# Antibody design against bacterial ribonuclease P protein

Target, the bacterial ribonuclease P protein component: MFVSLRSPADFLAVYRTGTRSRKGGLLVIQAKRDDGIPRLGFVAGKKVGNAVQRNRAKRRMREAARRVDLPSGFDIVLVATAEVNDAAFPTLVDWLSDLLEANRMKIEGKRS

Starting Fv (chains H: and L:, each numbered sequentially; unprefixed residues belong to the target): VH: QVQLQESGPGLVKPSETLSLTCTVSGSSLSGALYHWVRQPPGKGLEGLGVIDIYDKTYYNSALMSRVTISKDNSKSQVSLKMSSLTAADTAVYYCARQEVIEQTPVWGQGTTVTVSS VL: DIQMTQSPSSLSASLGDRVTISCSASQGINLTLNWYQQKPDGTVKLLIYYAFILSSGVPSRFSGSGSGTDYTLTISSLQPEDIATYYCQQGYGPVPTFGGGTKLEIK

Every structure here, and every gain, loss or tie, is computed rather than measured.

## The strand face and the heavy-chain loops

Problem: How do L:N30R and L:F52M affect the predicted favourability of binding?

Solution: It falls sharply. In the parent, L:N30 hydrogen-bonds to the G18 and R20 backbone, and L:F52 rests against R22 and L27. The variant cannot be placed reliably, though arginine beside R20 plausibly invites repulsion.

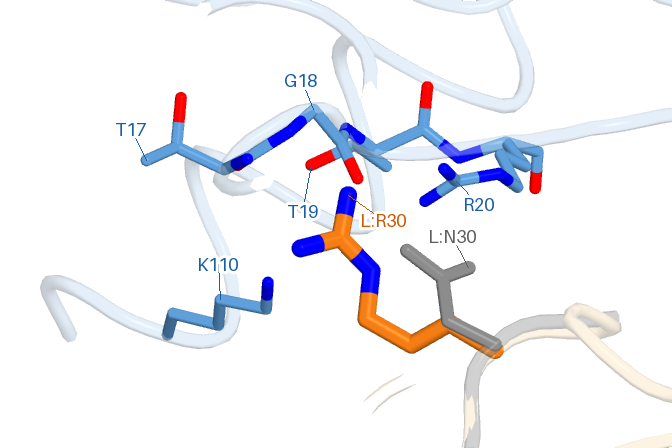
L:N30R overlaid on the parent's pose near G18 and R20, with the old side chain gray, the new one orange and target residues blue. Only one of the repeated predictions is pictured each time, with dashes for its possible hydrogen bonds; some don't hold up in repeat predictions, and the text doesn't count them.

Problem: Is the H:S28T, H:P105T design predicted to bind worse than the parent?

Solution: No, better, and it becomes the parent. Neither position steadily touches the target before or after, and L:N30 loses its G18 hydrogen bond, so the contacts do not explain the gain.

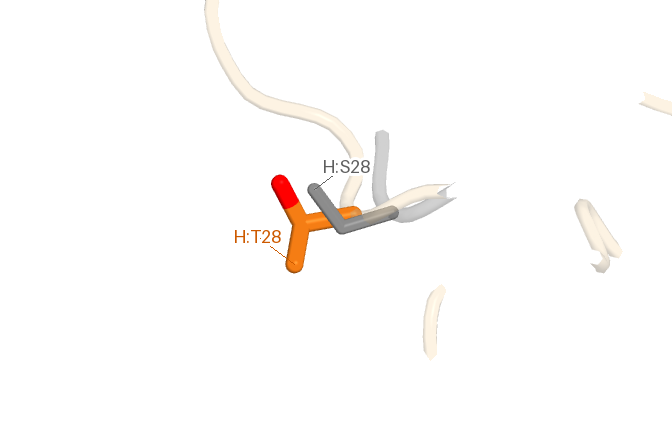
H:S28T, with no target residue close enough to draw.

Problem: In choosing what to keep, should we expect weaker binding from H:L33N with L:N30D?

Solution: No, it should bind better, and both carry forward. H:N33 largely gives up leucine's contact with L12, but L:D30 forms salt bridges with R20 and K106 and hydrogen-bonds to the R20 backbone. Charge complementarity probably helps.

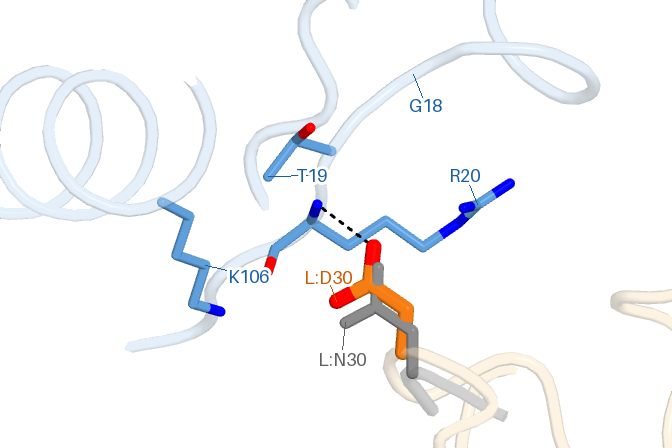
L:N30D beside R20 and K106.

Problem: What do H:I53F and H:V100Y do to predicted binding?

Solution: It drops steeply. Both parent residues fit against P8 and L12 on a target helix. No dependable pose emerges for the variant; the larger rings may not fit.

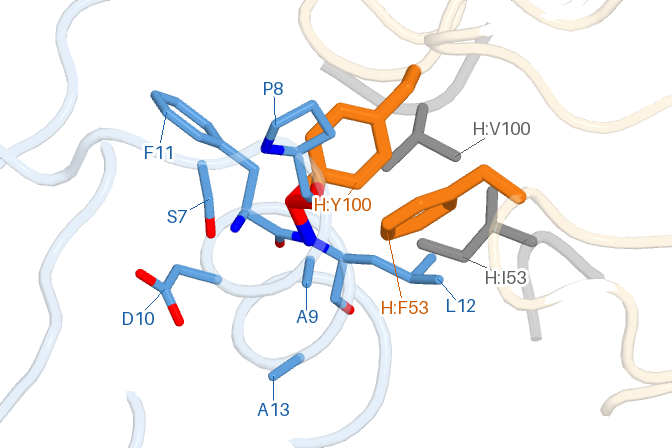
H:I53F and H:V100Y near P8, A9, F11 and L12.

Problem: Is the L:F52R, L:I53E design modelled as a poorer binder than the parent?

Solution: Yes, far poorer. Charges replace hydrophobic side chains that meet R22, L27 and T81. The placement is uncertain, but burying charge here could be costly.

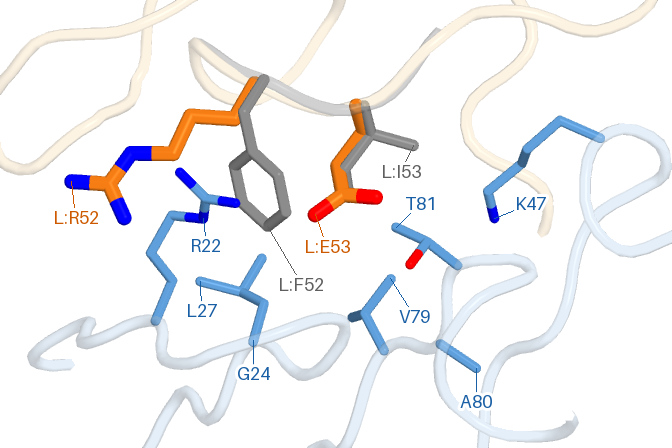
L:F52R and L:I53E overlaid on the parent's pose near R22, L27 and T81.

Problem: Should we expect L:F52Q with L:L54F to bind worse than the parent?

Solution: Yes, much worse. L:Q52 hydrogen-bonds to R22 but leaves L27, while L:F54 gains contact with K47. The new contacts apparently cannot replace a ring covering L27.

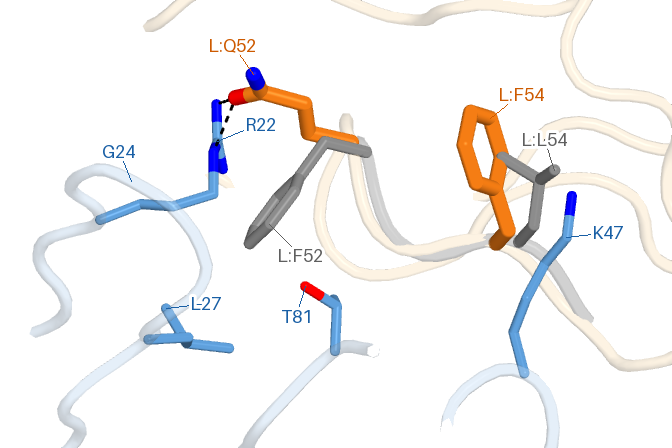
L:F52Q and L:L54F near R22, L27 and K47.

Problem: How does predicted binding respond to L:T32A and L:Y50F?

Solution: It improves, and this design becomes the parent. Position L:32 only grazes R20 either way. L:F50 keeps R20, L27 and I29 and adds Y15, while L:I53 reaches V79. Shedding the hydroxyl may suit this largely hydrophobic patch, though neither substitution is tested alone.

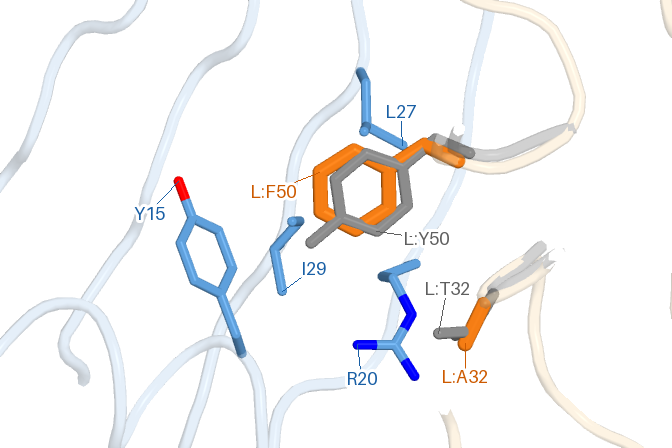
L:Y50F and L:T32A near Y15, R20, L27 and I29.

## The helix and the patch around R20

Problem: Is the H:Y54S, L:D30T design predicted to be worse than the parent?

Solution: Yes, it is worse. Serine loses tyrosine's contacts with A9 and L12, and threonine loses aspartate's R20 hydrogen bonds and K106 salt bridge. Either loss could matter.

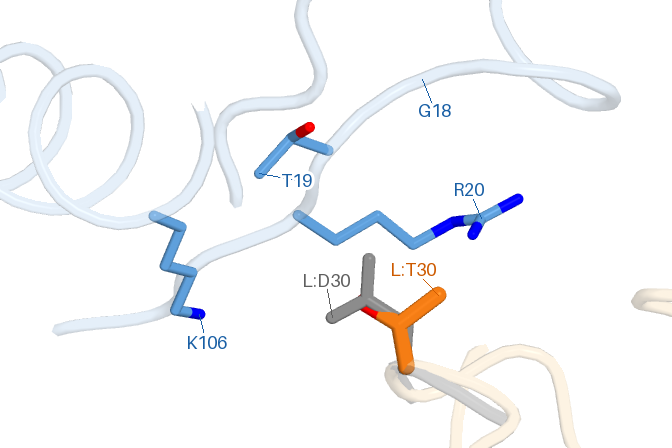
L:D30T near G18, R20 and K106.

Problem: Should we expect H:V100Y with L:F50M to weaken binding?

Solution: Yes, greatly. H:Y100 loses F11, L:M50 loses R20 and I29, and the pose shifts. Both designs containing H:V100Y fare badly, suggesting limited room there.

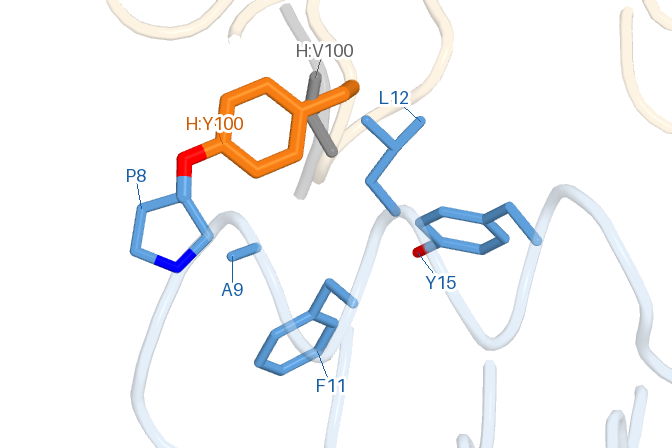
H:V100Y near P8, F11 and L12.

Problem: How is the computed favourability of binding affected by H:Y58R and L:F50R?

Solution: It goes far down. H:Y58's hydrogen bond to R16 gives way to a positive charge near that arginine, probably a repulsive pairing. L:R50 hydrogen-bonds to Y15 but loses R20 and I29.

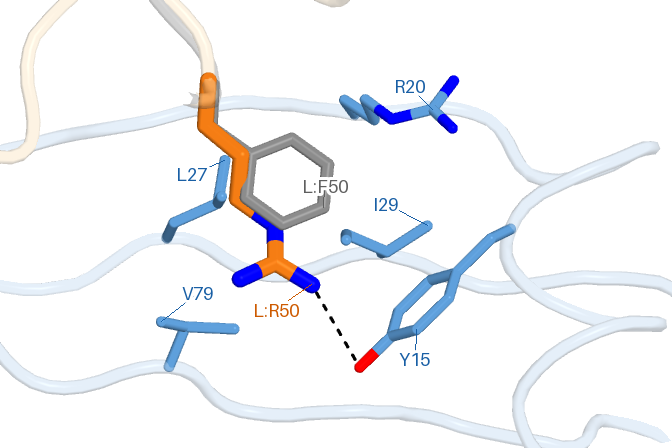
L:F50R among Y15, R20, L27, I29 and V79.

Problem: Is the H:N33Y, H:I101V design a weaker predicted binder than the parent?

Solution: Yes, it is weaker. H:Y33 still only brushes L12, and H:V101 keeps P8, F11 and the backbone hydrogen bond to Y15. The cost may be indirect, since H:I53, H:Y54 and H:Y58 each lose contact with part of the helix.

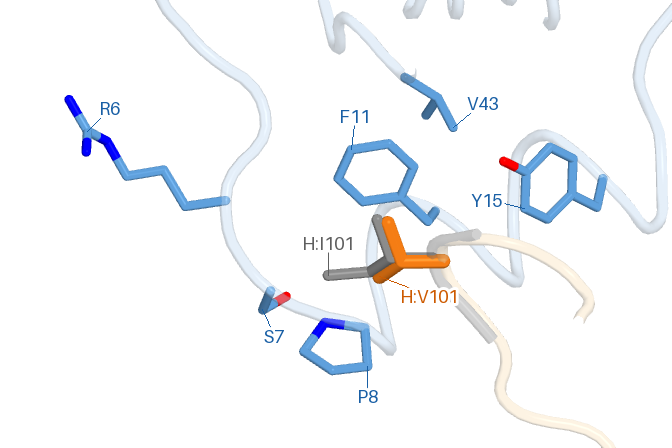
H:I101V near P8, F11 and Y15.

Problem: Would we expect poorer binding from L:D30E with L:F52S?

Solution: Yes, far poorer. Glutamate keeps the R20 hydrogen bonds but loses the K106 salt bridge, so charge alone may not suffice. Serine hydrogen-bonds to R22 but abandons L27 and T81.

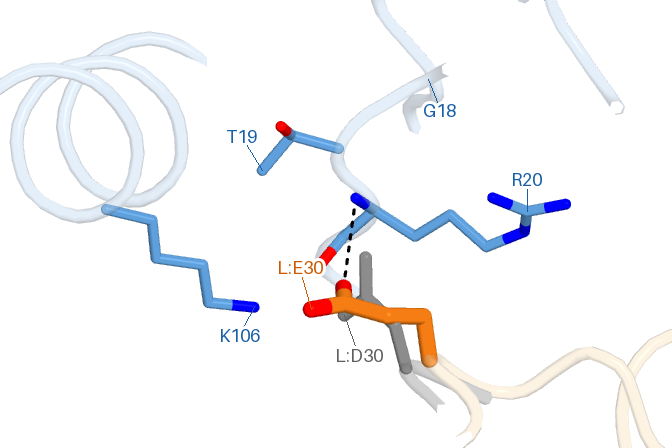
L:D30E beside R20 and K106.

Problem: What happens to predicted binding with H:G31L and L:F50E?

Solution: It declines. Position H:31 stays marginal to P8. L:E50 gains a salt bridge with R20 but loses Y15 and I29, suggesting that this site values an aromatic ring over an opposite charge.

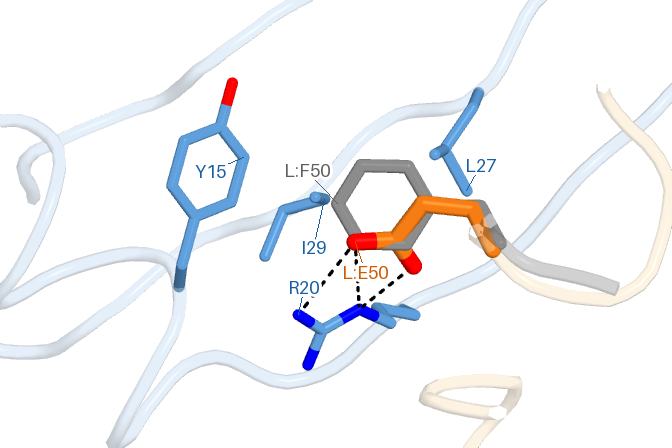
L:F50E near Y15, R20, L27 and I29.

## The light-chain loops and the interface edges

Problem: Is the L:L31K, L:I53M design computed to bind worse than the parent?

Solution: Yes, far worse. Methionine keeps V79 and T81, but lysine loses leucine's hold on R20, S21 and R22, perhaps repelled by the arginines. The pose shifts and the K106 salt bridge disappears.

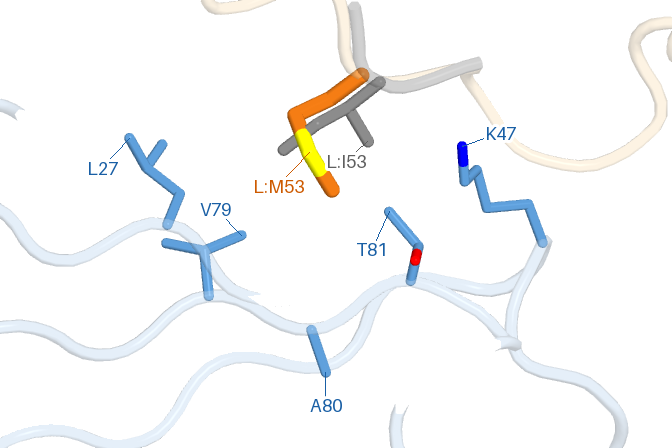
L:I53M near V79 and T81.

Problem: Should we expect H:G31I with L:S56Y to bind less well?

Solution: No, about the same, and the parent stays. H:I31 settles against P8, tyrosine touches K46 as serine does, and contacts with K47 are reshuffled. These positions seem to tolerate bulk without rewarding it.

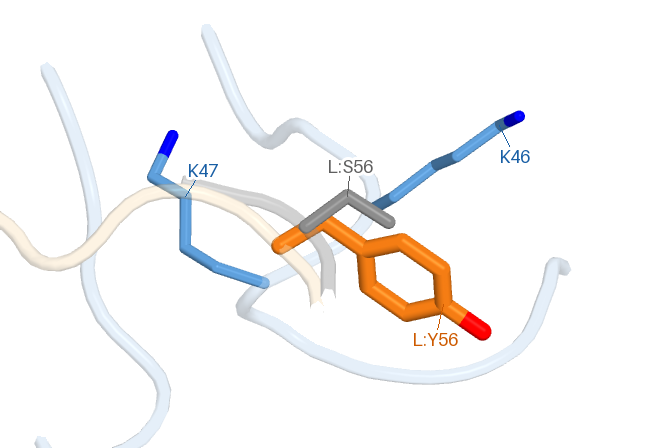
L:S56Y near K46 and K47.

Problem: How do H:Y54H and L:S55D affect predicted binding?

Solution: It is essentially unaffected, so neither is kept. Histidine retains A9 but loses L12, suggesting a smaller ring can serve. Aspartate, like serine, hardly reaches K47 and forms no salt bridge.

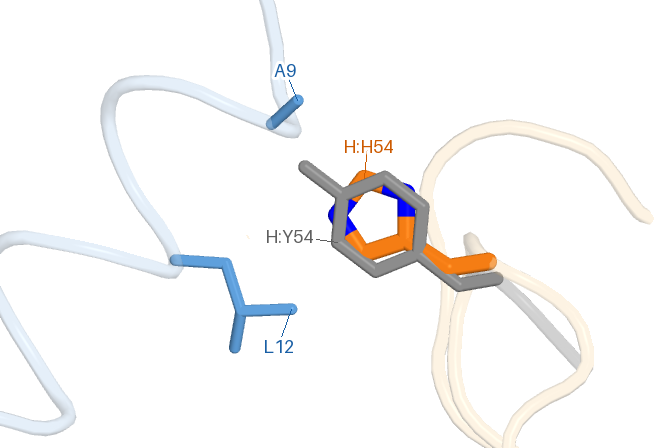
H:Y54H near A9 and L12.

Problem: Is the L:F52L, L:I53Y design worse than the parent in predicted binding?

Solution: Yes, much worse. L:Y53 gains hydrogen bonds to the L27 and V79 backbone, but L:L52 loses L27 and T81. Extra contacts next door apparently cannot make up for the phenylalanine.

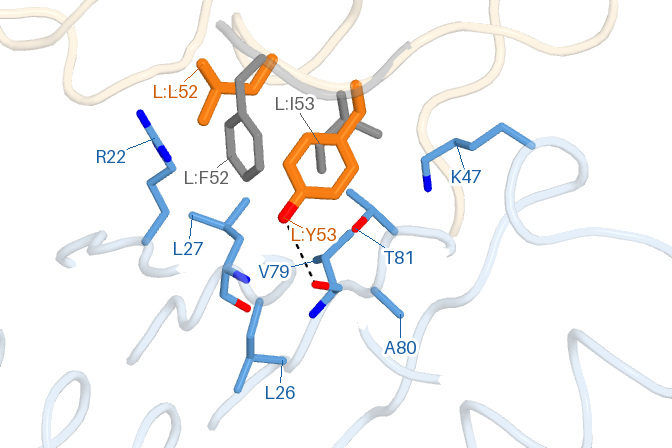
L:F52L and L:I53Y near R22, L27, V79 and T81.

Problem: Should we expect H:I101V with L:I53G to bind worse?

Solution: Yes, by a wide margin. Valine keeps isoleucine's contacts, but glycine loses V79 and T81, and L:L31 and L:F50 lose R22 and R20 respectively. L:I53 may help seat the light chain.

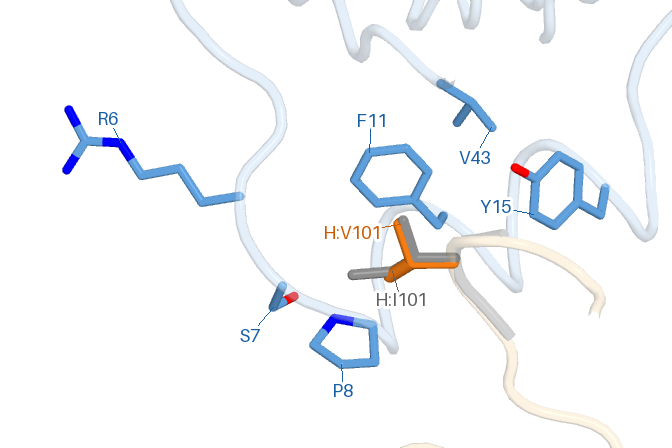
H:I101V near P8, F11 and Y15.

## What the target wants

The best design carries H:S28T, H:L33N, H:P105T, L:N30D, L:T32A and L:Y50F, and is predicted to bind far better than the start, with a confidently modelled interface.

Final sequence: VH: QVQLQESGPGLVKPSETLSLTCTVSGSTLSGANYHWVRQPPGKGLEGLGVIDIYDKTYYNSALMSRVTISKDNSKSQVSLKMSSLTAADTAVYYCARQEVIEQTTVWGQGTTVTVSS VL: DIQMTQSPSSLSASLGDRVTISCSASQGIDLALNWYQQKPDGTVKLLIYFAFILSSGVPSRFSGSGSGTDYTLTISSLQPEDIATYYCQQGYGPVPTFGGGTKLEIK

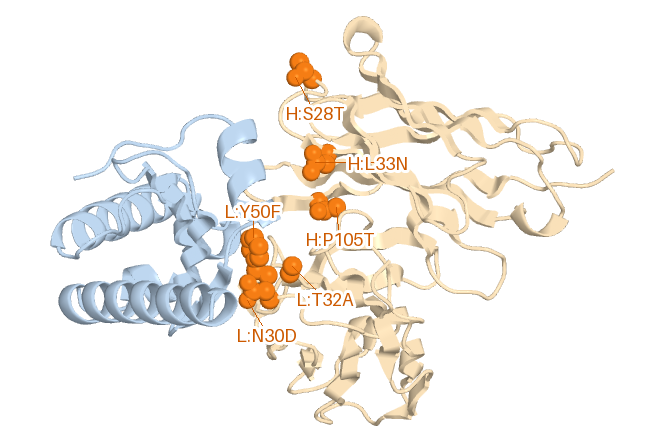
The final complex, with the target pale blue, the binder pale orange and substituted side chains as orange spheres.

Because substitutions come in pairs, individual preferences are inferences. On the strand face, the predictions favor phenylalanine at L:50 and L:52 over L27, flanked by aliphatic L:L31 against R20 to R22 and L:I53 against V79 and T81. Every design replacing L:F52 or L:I53 fares far worse. At L:30 they favor aspartate, which reaches both R20 and K106.

On the helix, they favor branched aliphatic side chains at H:I53, H:V100 and H:I101 against P8, A9, F11 and L12, a ring at H:54, and H:D52 and H:Y58 as partners for R16.

They disfavor positive charges near R16 and R20, larger rings at H:53 and H:100, and trading hydrophobic contact on the strand face for a hydrogen bond or salt bridge.